The target was a eukaryotic J domain-containing protein, possibly a single domain of it: MLRVALLAALAGRSSGDYYSDMGLRRDASASAIKSAYREAAKRDHPDKNPGDPDAAERFRRVARAYETLGDAEKRRLYDVYGE

The starting binder was an antibody Fv: VH: QVQLPESGPRLVKPSETLSLTCSVSGESNKDDFQIDTWIRQHPGKGLEWIGNIFRSGRTKYSPSLKTRLTISIDTSKNQFYLRLNSATAADTAVYYCARRNPRYDSDKGIIVVDSVWGQGTTVTVSS VL: DIVMTQSPLSLPVTPGEPASISCRSSQSVVNINGDTLLDWYLQKPGQSPQLLIYLASGRASGVPDRFSGSGSGTYFTLKISRVEAEDVGVYYCMQILQVPPTFGQGTKVEIK

The predicted pose of the binder on its target:
Amino acid sequence: MLRVALLAALAGRSSGDYYSDMGLRRDASASAIKSAYREAAKRDHPDKNPGDPDAAERFRRVARAYETLGDAEKRRLYDVYGE
Amino acid sequence: QVQLPESGPRLVKPSETLSLTCSVSGESNKDDFQIDTWIRQHPGKGLEWIGNIFRSGRTKYSPSLKTRLTISIDTSKNQFYLRLNSATAADTAVYYCARRNPRYDSDKGIIVVDSVWGQGTTVTVSS
Amino acid sequence: DIVMTQSPLSLPVTPGEPASISCRSSQSVVNINGDTLLDWYLQKPGQSPQLLIYLASGRASGVPDRFSGSGSGTYFTLKISRVEAEDVGVYYCMQILQVPPTFGQGTKVEIK
């Protein structure tokens, strides 16, 4: 039940939106993006959540989104072409 | 010199799976945003987008094909694949693969897009 | 789906003269950042499509500067300032704002 609902939410969010992976709107500021990453690291980093595969997966998704959205040039490309 | 030959069976029986491979060679990729795309062209008609896959493995699919469609990538072989289950005569078309490599030119402050297409392969779905 | 409508569908041209193709979308193809997500392709006889114009006005690598794109919102124009024989083929506009990306029905340009 919970996994099905989570998969549906992730599928909808992952269908082209790194912003939703970070809990942000598409018009988020660069500083808001950086703050969202830092908060996710505080909450879900594997070092702080040993043995929690869900936390590890949530953080991996946020880290991947931040790799793009935290770089102004990559963000510009993402906003046009996705991923 | 970048080439993207499509390969796979050209005749597919109804209800079977249409399966194609795009093999990319001569690559001179200059940025991280690689978008690999399948497009088809029905006889006497225009172009139809099927779906794409990013280097990360993330996909986007045409809603009309989504329930039958799988696109996958093997970056070590520089190949990406199309599987369309439960083929019908309506799937008869020329199938193209294409790769886009958008990048940001920081000196000019603009986006630059490179795009290369395969030569296309005709797939016929018939008894 | 966003419907793309091209005009004209057939365009006979004389070499050396200008040509113009229009494309209309059923809704805006501008994203939140103001980018116009509209591409133009040329499919020459017997060949695969090739990208000419991206983001309404950017020329793809190797595309001569006689090709220019313009427009915003729901109306777009591709112009060829002086048509050459090698420019014959079918031209397609394509919106990439929404999934599925959609093409216009094509404009056949031929020498006459």

Binder residues are marked HC (heavy chain) or LC (light chain), and unmarked residues belong to the target. Numbering is sequential along each chain and follows no antibody scheme.

The site centred on the target's C-terminal helix and the short G82–E83 tail beyond it. L77, V80 and Y81 offered a largely hydrophobic patch, with charged residues around its edge. In the starting design, HC I35, HC P102 and LC I96 surrounded Y81, while LC L37 lay against V80. HC D32 formed a salt bridge with K74, LC D35 with R76, and HC R58 with E83. All structures and effects described here were computed by structure prediction, and none was measured.

The first candidate was HC F33R/P102V. The CDR-H1 phenylalanine had rested against T68, K74, L77, Y78 and E83, and the CDR-H3 proline against Y81. The pair was predicted to improve binding and became the incumbent, the design on which further substitutions were made. HC R33 hydrogen-bonded to the backbone of G82 and E83, and HC V102 reached L77 as well as Y81. Nearby, HC R100 gained a hydrogen bond to Y81, while HC D32 lost its salt bridge. Polar bonding to the tail and fuller cover of the patch may both have helped, but their shares could not be separated.

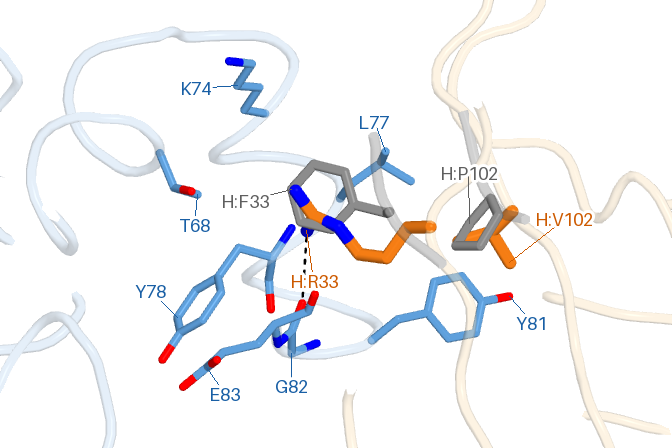
HC F33R/P102V near L77, Y81, G82 and E83, with old side chains in gray, new ones in orange and target residues in blue. In every panel, a dashed line is a polar contact in that particular model; the discussion ignores those that don't recur across predictions.

HC S56I/Y104H replaced a CDR-H2 serine that hydrogen-bonded to E83 and a CDR-H3 tyrosine that lay along E73, R76 and L77. This candidate was predicted to bind far worse. It could not be placed reliably on the target, so its contacts were unknown. Isoleucine has no hydroxyl to offer E83 and histidine covers less surface than tyrosine, and either loss could have mattered.

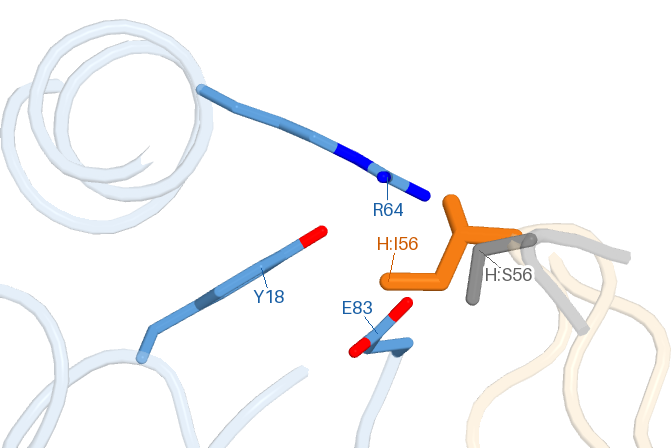
HC S56I, overlaid on the incumbent's pose, with Y18, R64 and E83.

In CDR-H3, HC R100L changed an arginine that both leaned on Y81 and hydrogen-bonded to it. The predicted effect was strongly negative, and no dependable arrangement of the complex emerged. Leucine probably lacked the reach or polarity needed beside the tyrosine, although an effect on the loop's own shape was also possible.

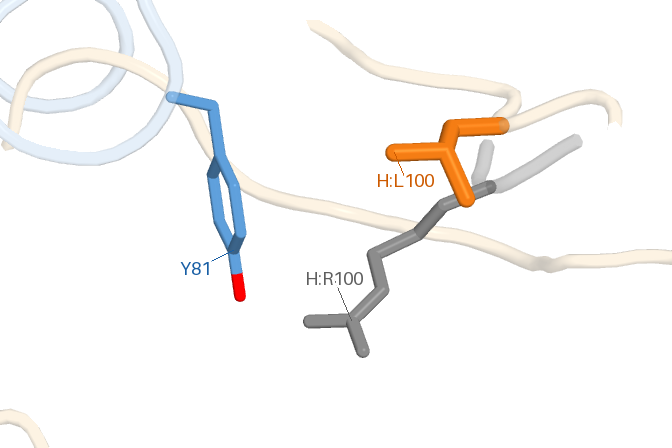
HC R100L beside Y81, superimposed on the incumbent's pose.

HC F54Y/I110P altered a CDR-H2 phenylalanine touching Y81, G82 and E83, along with a CDR-H3 isoleucine touching L77, V80 and Y81. It was predicted to strengthen binding, and both substitutions were carried forward. HC Y54 kept only E83, while HC P110 sat against R76, L77 and V80. HC V112 now met Y81, HC R33 traded its hydrogen bond to G82 for one to T68, and HC R100 lost its hydrogen bond to Y81. Proline may have steadied the loop against the helix, and tyrosine may have suited the polar tail, but neither was tested alone.

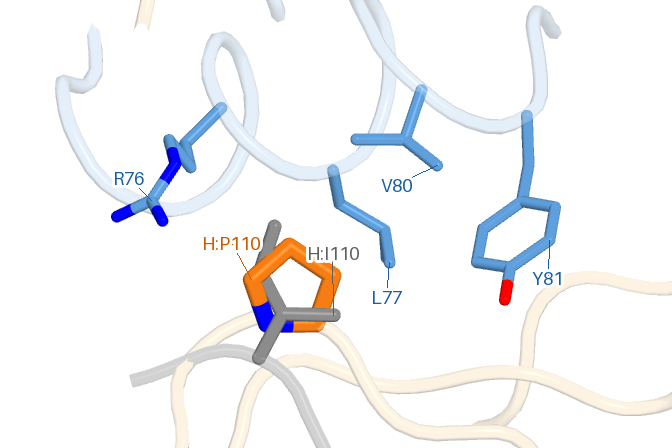
HC I110P with R76, L77, V80 and Y81.

LC N31D/N33R exchanged two CDR-L1 asparagines. The first had only grazed D79 and V80, whereas the second contacted R76 and hydrogen-bonded to D79. The combination was predicted to be highly damaging and gave no trustworthy pose. Judging from the incumbent, it could have put aspartate near D79 and arginine near R76, setting like charges together.

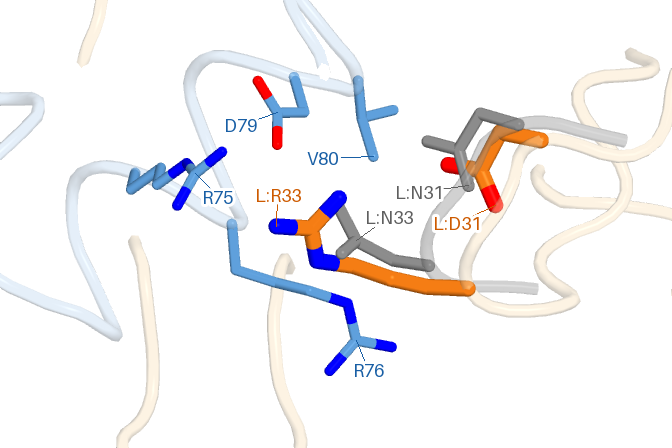
LC N31D/N33R, laid onto the incumbent's pose, with R75, R76, D79 and V80.

HC I35F enlarged a CDR-H1 side chain that rested on Y81. The candidate was predicted to bind better and became the incumbent. The phenylalanine had the same partner, and no contacts changed elsewhere. Its broader aromatic surface probably filled the space beside the tyrosine ring more completely, improving a contact that already existed.

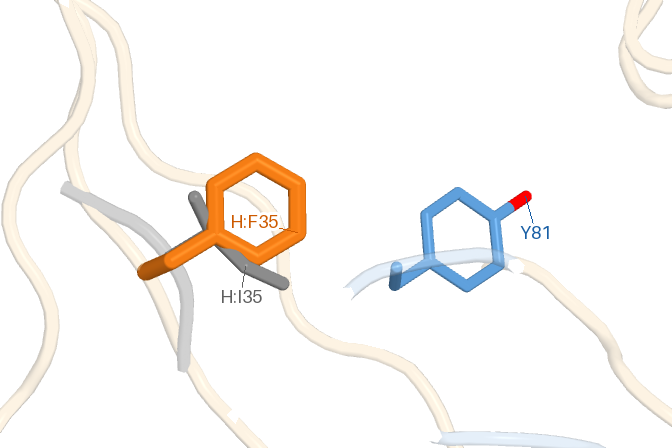
HC I35F next to Y81.

HC R100K/V112I made conservative substitutions at two CDR-H3 positions, both in contact with Y81. It was predicted to impair binding severely, and the binder's placement was uncertain. Lysine retains the charge but, like the earlier leucine, lacks arginine's flat guanidinium group, suggesting that this group mattered. Crowding by the larger isoleucine could also have contributed.

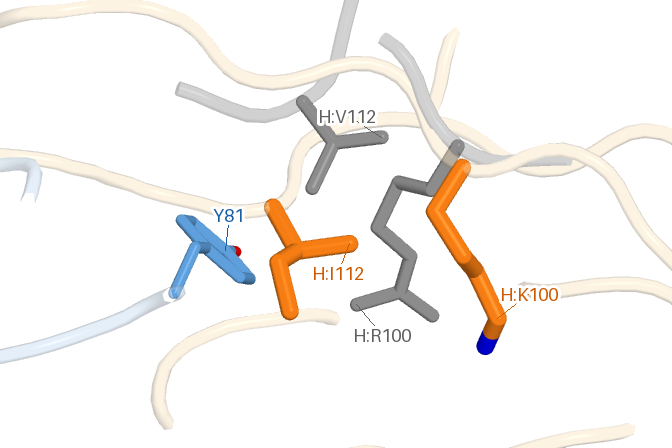
HC R100K/V112I around Y81, overlaid on the incumbent's pose.

With HC R33Y/Y54K, the residues replaced were the arginine that hydrogen-bonded to T68 and touched L77, and the tyrosine lying against E83. Predicted binding was much weaker. HC Y33 merely brushed L77. HC K54 bonded to the E83 backbone, but the hydrogen bonds from HC S56 to E83 and from HC R58 to G16 disappeared. The new bonding apparently could not make up for the disturbance across both loops.

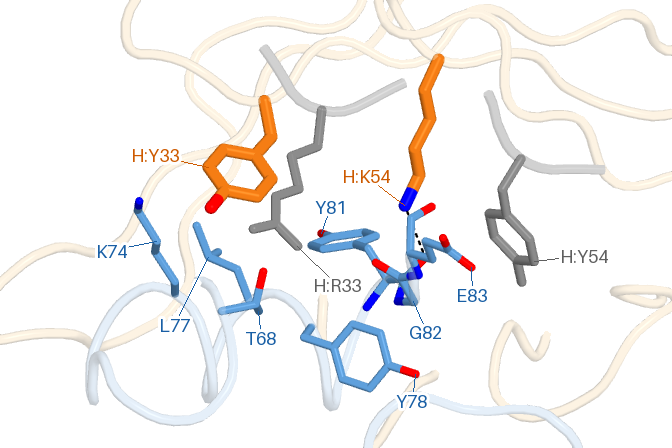
HC R33Y/Y54K with nearby target residues including T68, L77 and E83.

The next candidate combined HC Y54F, which restored the original ring beside E83, with LC Y54H, at a framework position in marginal contact with Y81. It was predicted to bind far worse than the incumbent. The modelled complex was too uncertain to interpret, leaving open whether the missing HC hydroxyl, the framework change or both were responsible.

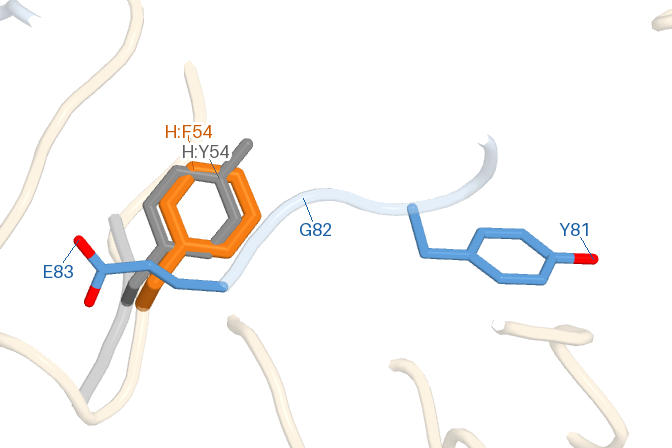
HC Y54F, superimposed on the incumbent's pose, with Y81, G82 and E83.

HC Y104Q removed the CDR-H3 ring that lay across E73 and R76. The predicted effect was negative. Glutamine made only glancing contact with E73 and L77, and both HC R33 and HC R58 switched hydrogen-bond partners. Long charged side chains have nonpolar stems, and a broad ring probably covered these better than a flexible amide did.

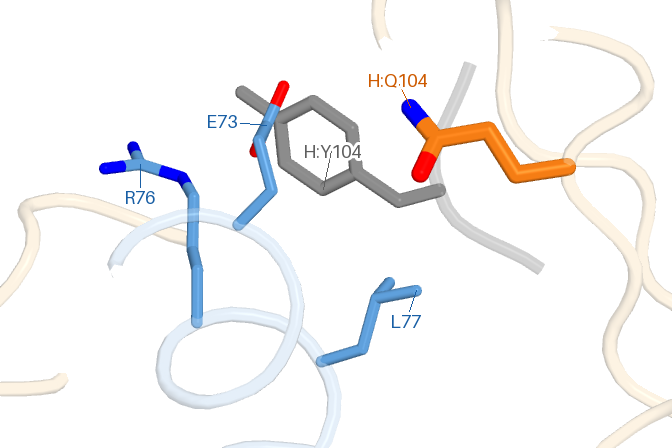
HC Y104Q with E73, R76 and L77.

HC R58F/V112I changed the valine beside Y81 and a CDR-H2 arginine that formed salt bridges with D21 and E83, touched D17 and hydrogen-bonded to the G16 backbone. The pair was predicted to weaken binding greatly. HC F58 lay against S15, G16 and E83 without any of those polar bonds, while HC I112 still met Y81. Losing a positive charge among acidic residues was a plausible cause, though HC V112I had now appeared in two poor candidates and could not be cleared.

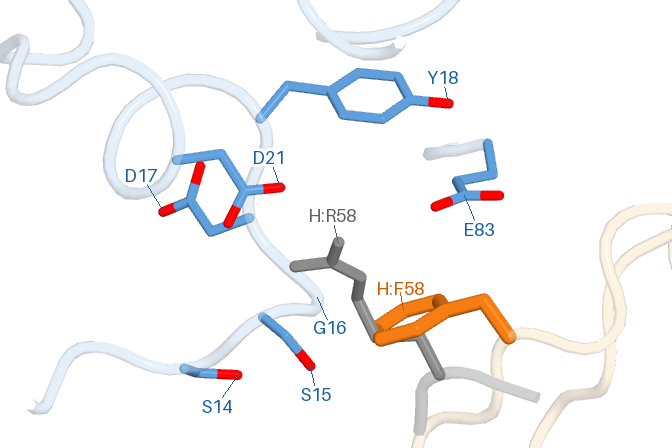
HC R58F with target residues including G16, D17, D21 and E83.

LC N33D put an acid in place of the amide that touched R76 and hydrogen-bonded to D79. This single substitution was predicted to be very damaging. Aspartate stayed against R76 but lost the hydrogen bond and brought its negative charge close to D79. Because the two side chains are almost identical in shape, the result pointed to repulsion and the missing donor.

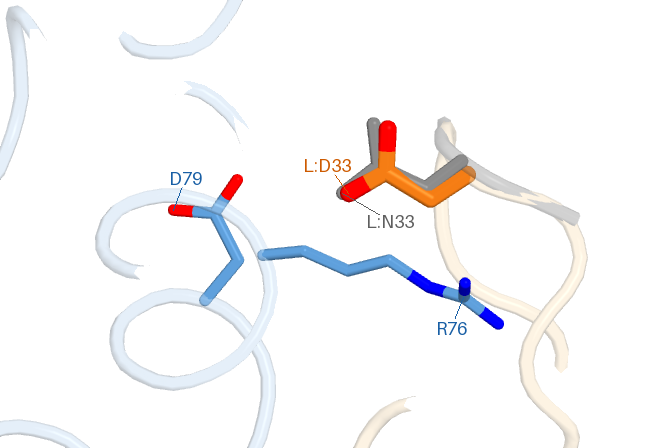
LC N33D with R76 and D79.

In CDR-H1, HC N29D/R33M replaced an asparagine with no lasting target contact and the arginine spanning T68 and L77. The candidate was predicted to bind worse. HC D29 remained unengaged, and HC M33 settled against Y81, G82 and E83. Methionine's failure to replace the bond to T68 was a likely factor, though the added acid was not tested separately.

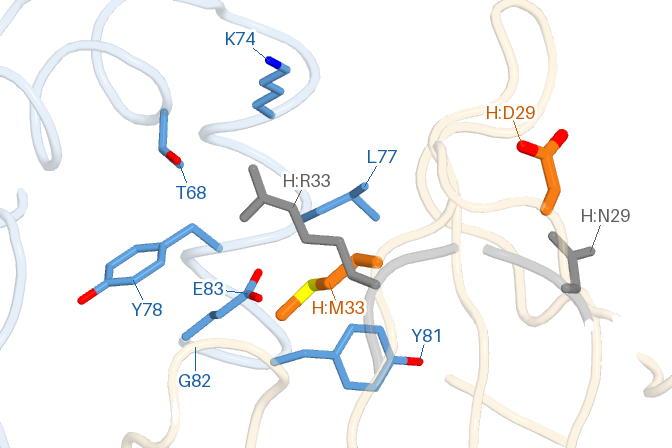
HC N29D/R33M with target residues including T68, L77, Y81 and E83.

HC T59R introduced a long, charged side chain at a CDR-H2 position that only skimmed S15. It was predicted to impair binding sharply. The arginine found no consistent partner, and neighbouring HC R58 lost its hydrogen bond to G16. It may have unsettled that neighbour, but the contacts explained little of so large an effect.

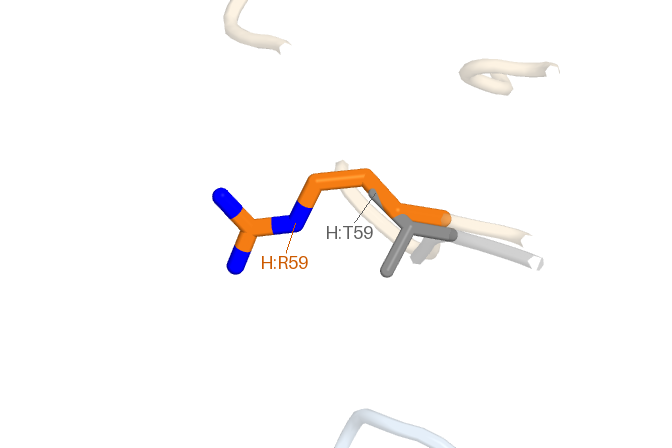
HC T59R, with no target residue near enough to be drawn.

HC R33L changed only the arginine that bonded to T68 and lay against L77. Leucine was predicted to weaken binding. It touched E83 instead of either former partner, while HC R100 came away from Y81 and HC P110 from V80. This isolated change supported the idea that the position needed both length and hydrogen-bond donors.

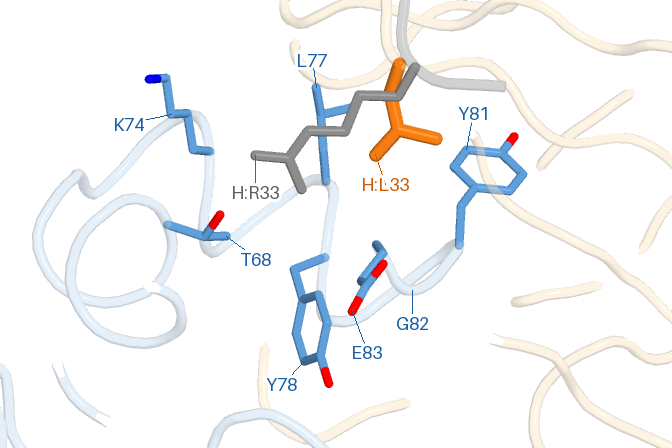
HC R33L with T68, L77, E83 and their neighbours.

HC K30P/R33M paired a proline, in place of a CDR-H1 lysine that had no regular target partner, with methionine at the position contacting T68 and L77. Its predicted effect was negative. HC P30 did not engage the target, and HC M33 touched L77, Y81, G82 and E83 but not T68. As with the earlier methionine, extra nonpolar contact seemed a poor exchange for arginine's polar tip, although proline may also have affected the loop.

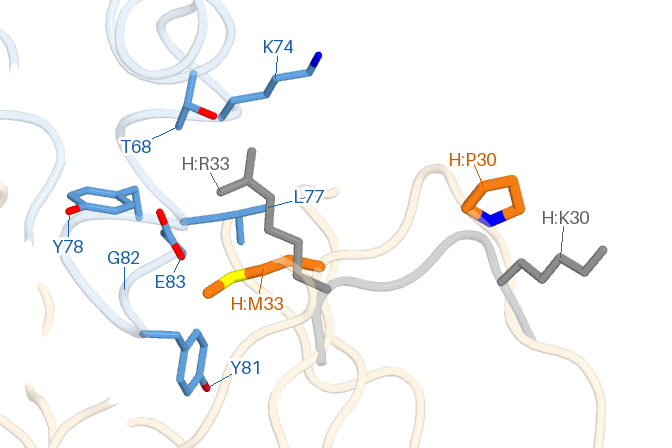
HC K30P/R33M with target residues including T68, L77, G82 and E83.

Within CDR-H3, HC D107E/P110G lengthened an aspartate lacking any stable target contact and removed the proline seated on R76, L77 and V80. The candidate was predicted to bind much worse. Neither new residue held a contact, and HC Y104 lost R76, although HC I111 and HC V113 reached L77 and Y81, respectively. Glycine probably removed useful surface and loosened the loop, but its effect was not isolated.

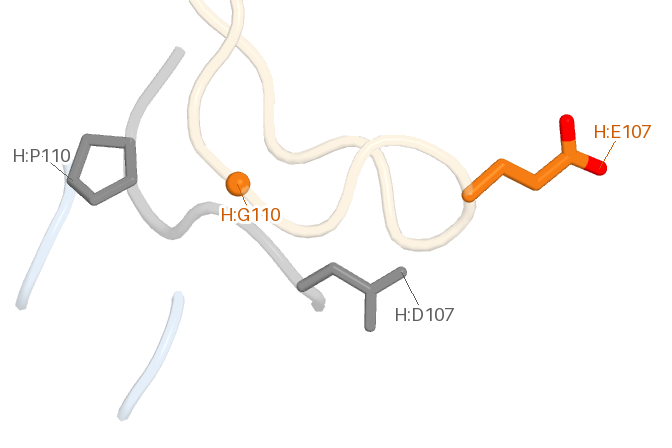
HC D107E/P110G, with the incumbent laid onto the new pose and no target residue close enough to be drawn.

HC Y54F together with LC N33S took the hydroxyl from the ring beside E83 and shortened the asparagine that met R76 and bonded to D79. The predicted effect was strongly negative. HC F54 contacted G82 and E83, LC S33 scarcely reached D79, and HC R33 lost its bond to T68. Serine was probably too short to stand in for asparagine. However, both candidates that restored HC F54 fared badly, so the hydroxyl may have mattered too.

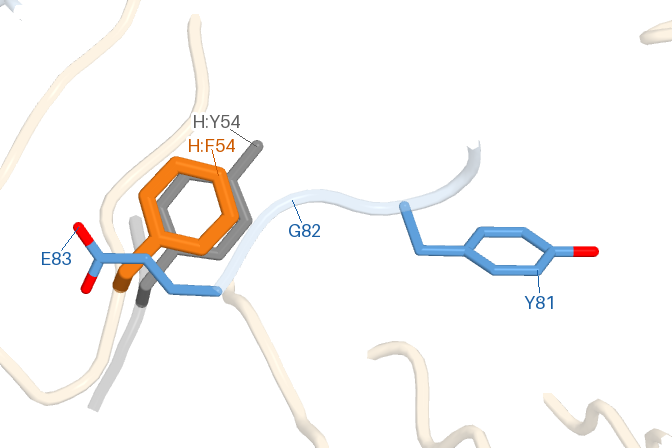
HC Y54F with Y81, G82 and E83.

The best design overall carried HC F33R/I35F/F54Y/P102V/I110P with an unchanged LC. Its interface was modelled with confidence, and it was predicted to bind far better than the starting Fv.

Its sequence was: VH: QVQLPESGPRLVKPSETLSLTCSVSGESNKDDRQFDTWIRQHPGKGLEWIGNIYRSGRTKYSPSLKTRLTISIDTSKNQFYLRLNSATAADTAVYYCARRNVRYDSDKGPIVVDSVWGQGTTVTVSS VL: DIVMTQSPLSLPVTPGEPASISCRSSQSVVNINGDTLLDWYLQKPGQSPQLLIYLASGRASGVPDRFSGSGSGTYFTLKISRVEAEDVGVYYCMQILQVPPTFGQGTKVEIK

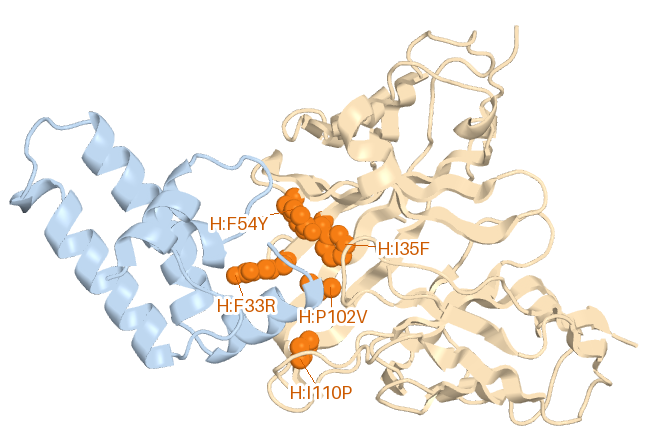
The whole final complex, with the target in pale blue, the binder in pale orange and the side chains that differ from the start as orange spheres.

Taken together, the predictions favored close, mostly nonpolar cover of L77, V80 and Y81. Around Y81 this came from an aromatic ring at HC 35, the only gain traced to a single substitution, supported by HC V102, HC V112, LC I96 and arginine at HC 100. HC P110 and LC L37 covered V80, and the ring of HC Y104 extended the contact over E73 and R76.

At the rim, the predictions favored polar side chains matched to their partners in reach and charge. Arginine at HC 33 reached T68, arginine at HC 58 bridged D21 and E83, and HC Y54 and HC S56 also engaged E83. The neutral amide of LC N33 suited D79, while LC D35 paired with R76.

The predictions disfavored an acid facing D79, leucine at HC 33 or HC 100, glutamine at HC 104 and an extra arginine at HC 59. Paired substitutions gave less direct warnings against glycine at HC 110, isoleucine at HC 112 and hydrophobic replacements at HC 56 or HC 58. Even conservative changes at the polar rim called for caution, since keeping a side chain's shape did not ensure that predicted binding was preserved.